# Editing a nanobody against a DUF1284 protein

The target is a DUF1284 domain-containing protein from Candidatus Methanoperedenaceae.

Target sequence, possibly a single domain: MIPKLRGHHLICLHFFKGEGYSEEFIKNIYNVLKNQKMKVADGADDICTKCPNLVEGKCASREYSDEDIRAQDTEALRLLELEPGMVVGWQNIAEMLPPILDEWRARFCNECKYSKVCFG

Starting nanobody, numbered sequentially along the chain: DVQLVESGGGSVQAGGSLRLSCAASGRISHHRVLAWFRQAPGKEREFVVAIDRLTGEISYADSVKGRFTISVDNAKDTVYLQMNSLKPEDTAVYYCAANRRRSTRESEISYWGLGTQVTVSS

All structures and outcomes here are computed predictions, and none has been tested in an experiment.

## What do R32L and L54Y do together?

The binder's R32, in CDR1, hydrogen-bonds to the backbone of target L80 and E81 and rests against M96. In CDR2, L54 nestles among target L82, N92, I93 and M96, sharing a backbone hydrogen bond with G89.

Predicted affinity falls sharply, and no reliable pose emerges. Leucine cannot make arginine's side-chain hydrogen bonds, and tyrosine may crowd the hydrophobic patch.

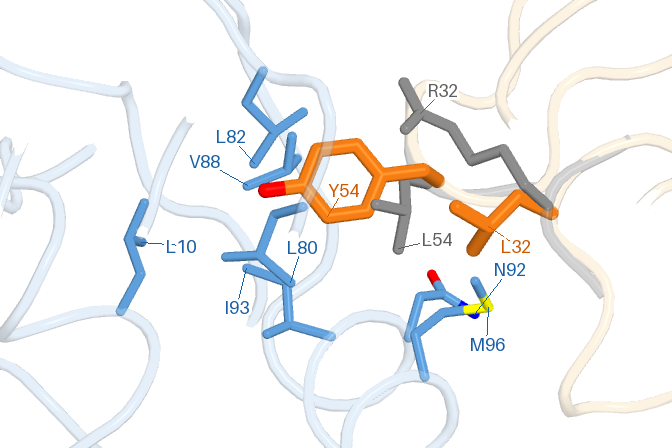
R32L and L54Y near target L80, L82 and M96, with old side chains gray, new ones orange and target residues blue. Each close-up shows one of several predicted models, with close polar atoms joined by dashes; some don't hold up in repeat predictions, and the text doesn't count them.

## How do R32W and R53S fare?

This trial replaces R32 again, along with CDR2's R53, which forms a salt bridge with target E95.

The pair is predicted to be damaging, with an uncertain placement. Removing two positive charges may weaken attraction to this acidic surface.

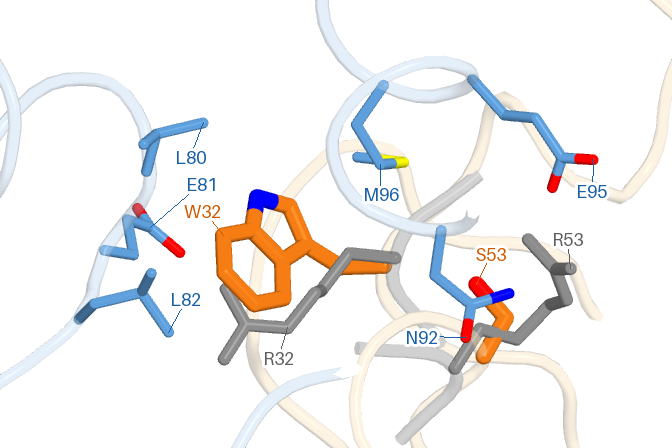
R32W and R53S beside target L80, E81 and E95.

## What comes of R32Y and R102T?

R32 becomes aromatic, while threonine replaces R102 in CDR3. That arginine pairs with target E83, touches E81 and M86, and bonds to E81 through its own backbone.

The predicted effect is strongly negative. There is no dependable pose, but both edits probably cost polar contacts with the target's E81 loop.

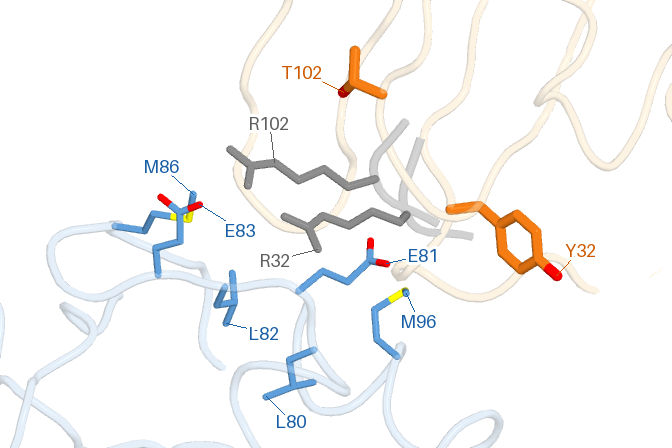
R32Y and R102T with target L80, E81, E83 and M86.

## Where do H30Y and R53H lead?

CDR1's H30 only grazes target E95, M96, P98 and P99, while R53 holds its salt bridge to E95.

Predicted affinity rises, and this design becomes the parent, carrying both edits forward. Y30 lies against target P98 and P99, whereas H53 merely brushes N92 and E95. Aromatic rings stack well on proline, which may outweigh the lost salt bridge, though neither edit is tested alone.

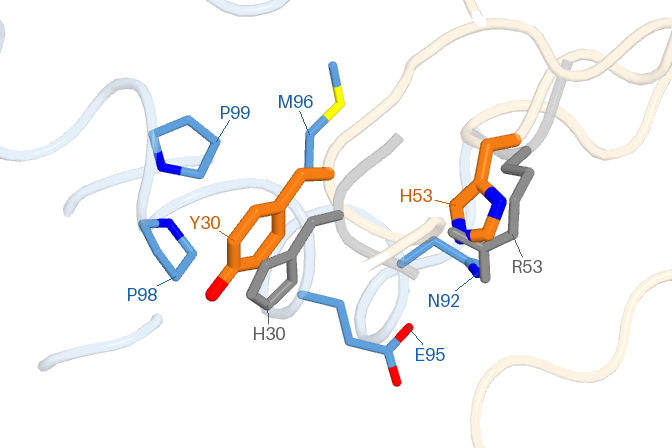
H30Y and R53H near target N92, E95, P98 and P99.

## What happens with H53N and L54Y?

The parent's H53 lightly touches target N92 and E95, and L54 occupies the patch around I93.

The edits are predicted to be damaging. N53 skims target N92, and Y54 keeps G89, N92 and M96 but loses L82 and I93. Binder T55 gains target V88, while Y30 leaves the prolines and R102 leaves M86. The larger ring may be shifting the whole nanobody.

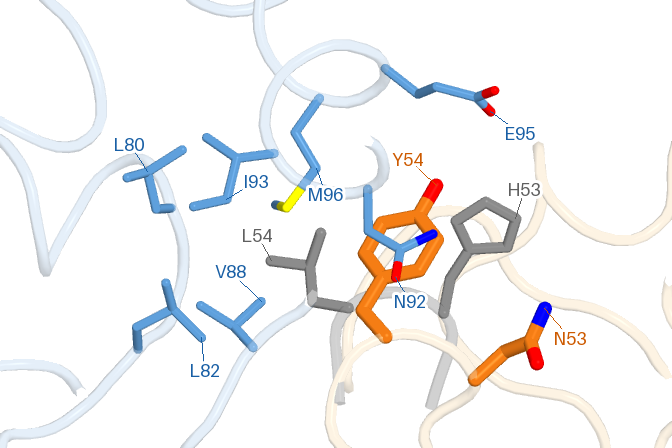
H53N and L54Y among target L82, N92, I93 and M96.

## What about H53T with R102H?

H53 has little contact to give up, whereas R102 engages target E81, E83 and M86.

Predicted affinity falls. T53 just reaches target N92, and H102 holds E81 but neither E83 nor M86. Shorter and mostly neutral, histidine is probably a poor stand-in for arginine here.

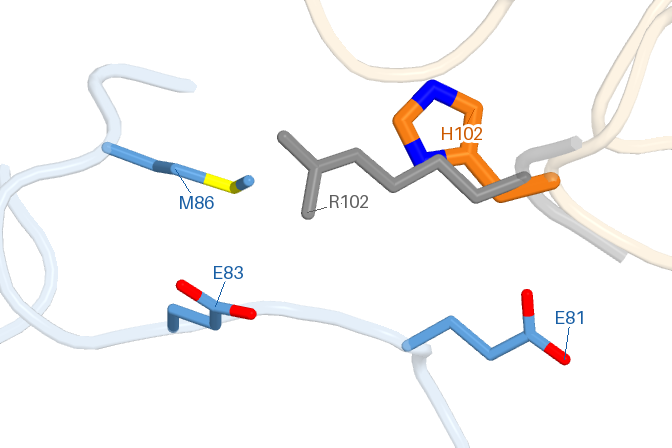
R102H beside target E81, E83 and M86.

## Do H31Y and R100L make a difference?

Binder H31 has no steady target contact, and CDR3's R100 only skirts target E81, M96 and P99.

The predicted effect is strongly negative, leaving the pose unresolved. Such sparse contacts do not explain it, though loop shape or charge might.

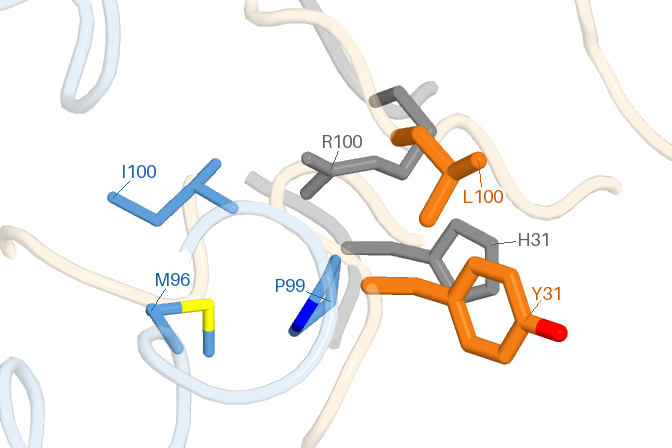
H31Y and R100L near target M96, P99 and I100.

## How does Y30L combine with L54G?

Both edits shrink a binder side chain: Y30 against the target's prolines, and L54 against its hydrophobic patch.

The combination is predicted to be severely damaging, and the nanobody finds no clear placement. Glycine probably leaves the patch uncovered and loosens CDR2.

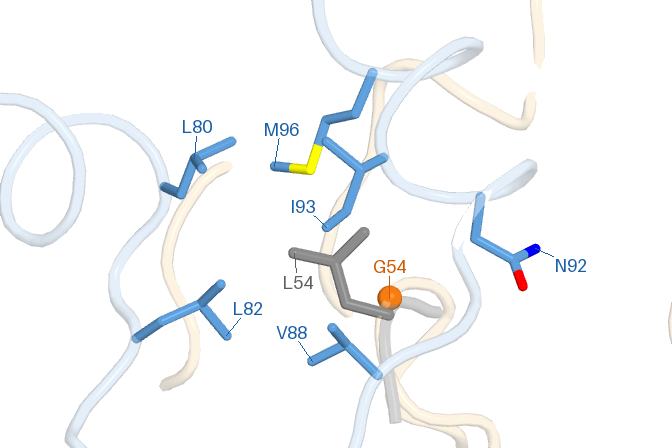
L54G amid target L82, V88, I93 and M96.

## What follows from S29M and R100S?

The small S29 in CDR1 sits against target E95, while R100 lies at the interface's edge.

Predicted affinity drops steeply, with no trustworthy pose. Methionine may be too bulky beside the glutamate, or R100 may matter more than its contacts suggest.

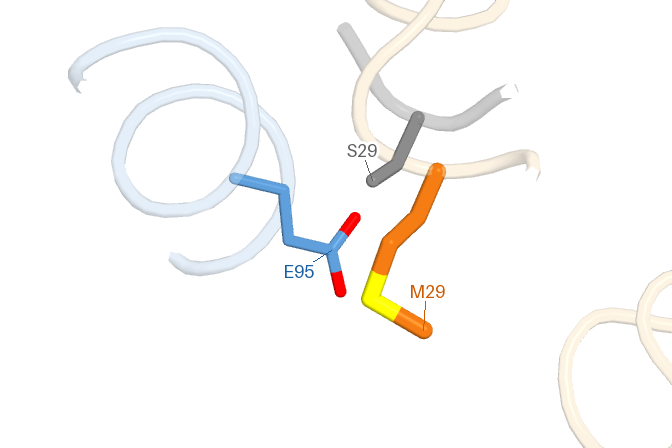
S29M next to target E95.

## How do R32G and L54Y play out?

Glycine removes the R32 side chain that bonds to target L80 and E81, and tyrosine again replaces L54 against I93 and M96.

The predicted effect is negative. G32 scarcely reaches target M96. Y54 covers L82, V88, N92, I93 and M96 and bonds to the L80 backbone, but loses its bond to G89. Binder R102 also loses its backbone bond to target E81. Tyrosine seems to use the vacated space without making up for the missing bonds.

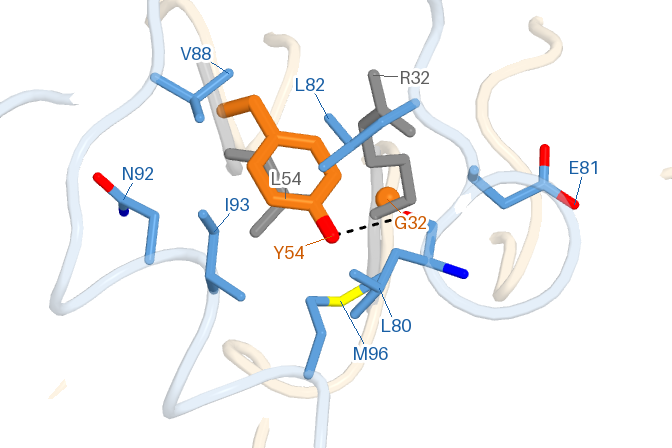
R32G and L54Y with target L80, E81, V88 and M96.

## What is the effect of R32T and L54I?

Threonine replaces R32 at the target's L80 and E81 backbone, and L54, against I93 and M96, becomes its isomer.

Predicted affinity falls a long way, and the pose is uncertain. Threonine is probably too short for arginine's bonds, so isoleucine cannot be judged separately.

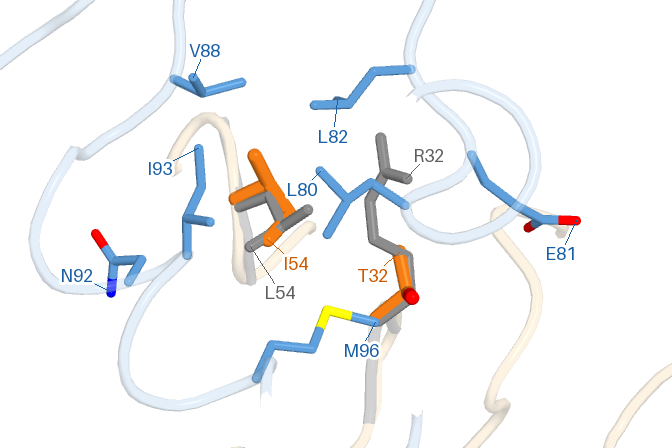
R32T and L54I near target L80, E81, I93 and M96.

## What do R100Y and R101I bring to CDR3?

R100 makes only glancing contacts, but its neighbor R101 lies against target E81 and forms a salt bridge with it.

These edits are predicted to be highly damaging, yielding no credible pose. Neither new side chain can pair with glutamate's charge, a likely cost.

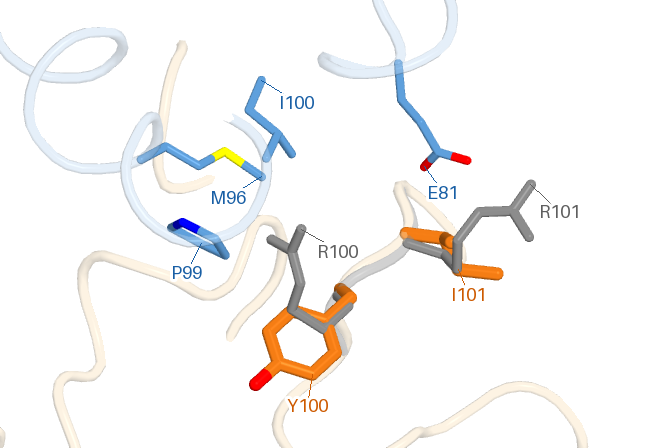
R100Y and R101I beside target E81, M96 and P99.

## How do Y30S and T104P turn out?

Y30 covers target P98 and P99, while T104 in CDR3 has no lasting target contact.

Predicted affinity falls. S30 only brushes target E95 and M96, P104 remains out of contact, and R102 slips off M86. Lost packing could be responsible, as could proline's constraint on CDR3.

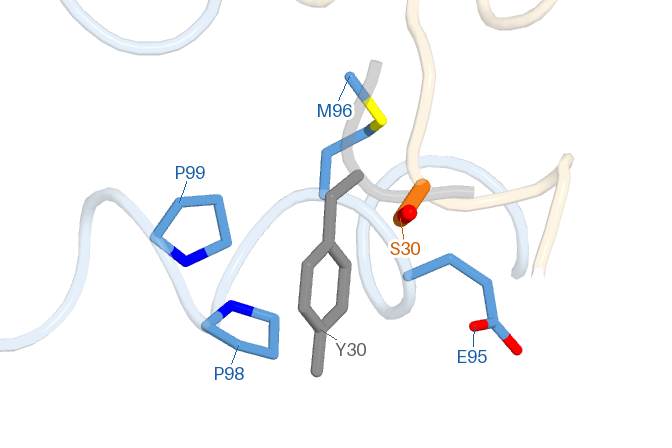
Y30S near target E95, M96, P98 and P99.

## What results from Y30I and R101L?

Aliphatic side chains replace Y30, on the target's prolines, and R101, paired with target E81.

The predicted effect is heavily negative, without a settled pose. As with R101I, losing the salt bridge is a plausible cause.

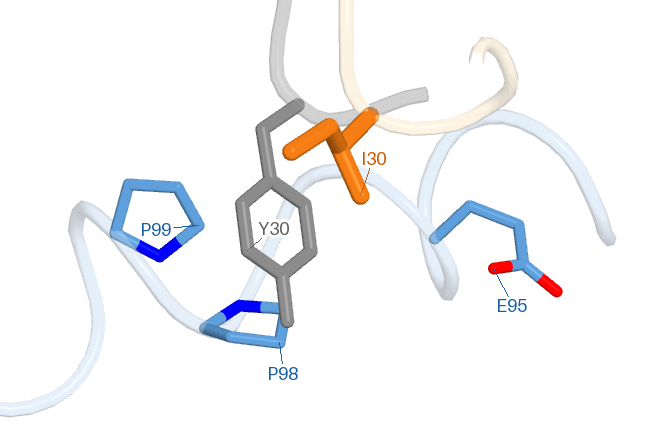
Y30I with target E95, P98 and P99.

## Where do S29D and R102K leave the design?

S29 touches target E95, and R102 contacts E81, E83 and M86.

Predicted affinity plunges, and no pose is convincing. Aspartate may repel E95, while lysine keeps arginine's charge but not its hydrogen-bonding geometry.

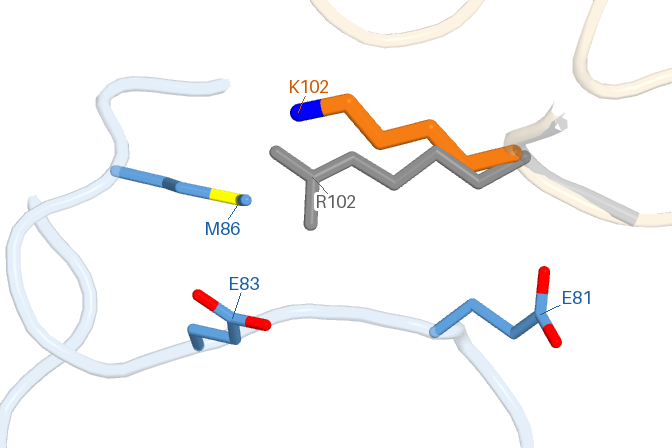
R102K beside target E81, E83 and M86.

## What happens when Y30P joins L54V?

Proline replaces the Y30 ring on target P98 and P99. Valine shortens L54, which contacts L82, N92, I93 and M96.

The pair is predicted to be highly advantageous, and both edits pass into the new parent. V54 trades target L82 for V88 and keeps its other contacts, including the G89 backbone bond. P30 just skims E95 and M96. Binder R27 gains a salt bridge with target E95, while R102 leaves M86.

Valine may fit more snugly, and proline may shape CDR1 to present R27, but their contributions cannot be separated. Covering the target's prolines appears dispensable.

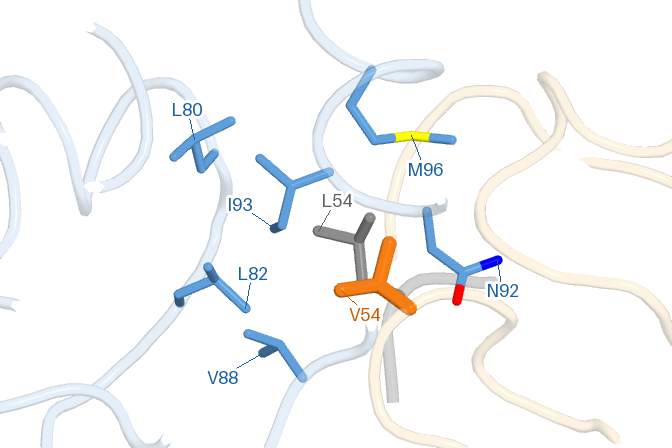
L54V among target L82, V88, N92, I93 and M96.

## What do V54T and R101K change?

V54 sits against target V88, N92, I93 and M96, and R101 pairs with E81. The edits preserve shape and charge, respectively.

Predicted affinity falls sharply, leaving the placement in doubt. Threonine may bury a hydroxyl among nonpolar groups, and lysine may grip E81 less well.

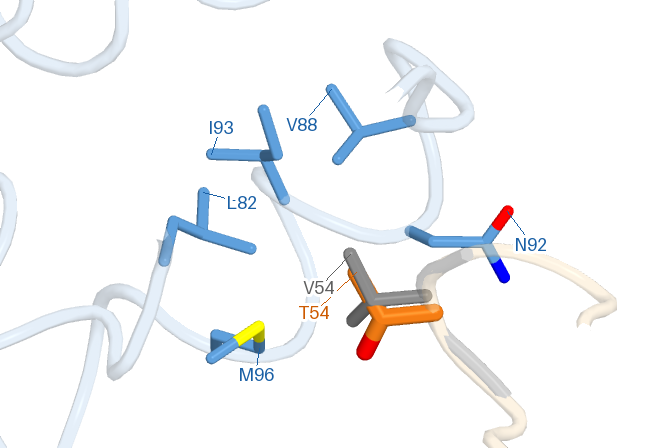
V54T amid target V88, N92, I93 and M96.

## How does T55S pair with R102W?

In this parent, CDR2's T55 rests on target M86, while R102 touches E81 and bonds to it through its backbone.

The predicted effect is strongly negative, with no reliable pose. Serine drops a methyl group that may pack against M86, and tryptophan puts uncharged bulk beside an acidic loop.

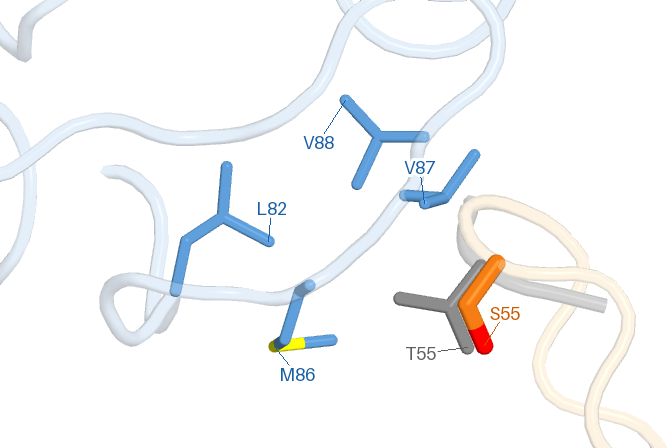
T55S near target M86, V87 and V88.

## What does this target want from a binder?

The best design combines H30P, R53H and L54V. Its predicted affinity is far above the start's, with moderate confidence in the modelled interface.

Final sequence: DVQLVESGGGSVQAGGSLRLSCAASGRISPHRVLAWFRQAPGKEREFVVAIDHVTGEISYADSVKGRFTISVDNAKDTVYLQMNSLKPEDTAVYYCAANRRRSTRESEISYWGLGTQVTVSS

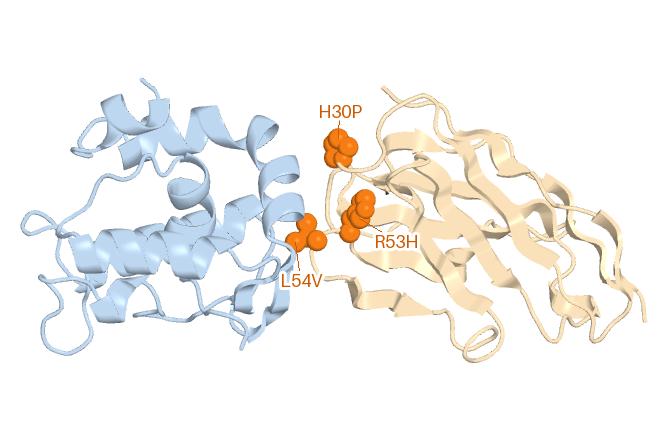
The final complex, with the target pale blue, the binder pale orange and side chains that differ from the start as orange spheres.

The predictions favor a compact hydrophobic residue at binder position 54, with valine meeting target V88, N92, I93 and M96 and its backbone bonding to G89. Alongside it, binder T55 covers target M86, and H53 bonds to N92 through its backbone.

Around the target's E81 loop, they favor arginines: R32 for the L80 and E81 backbone, R101 for the salt bridge, and R102 for packing and a backbone bond. At target E95, they favor a small S29 and the charge of R27, with proline at binder position 30.

The predictions disfavor replacing R32 or R100 through R102, even with lysine at 101 or 102. They also weigh against tyrosine, glycine or threonine at 54, and bulk or negative charge at 29. Since every trial pairs two edits, these preferences for individual positions remain inferences.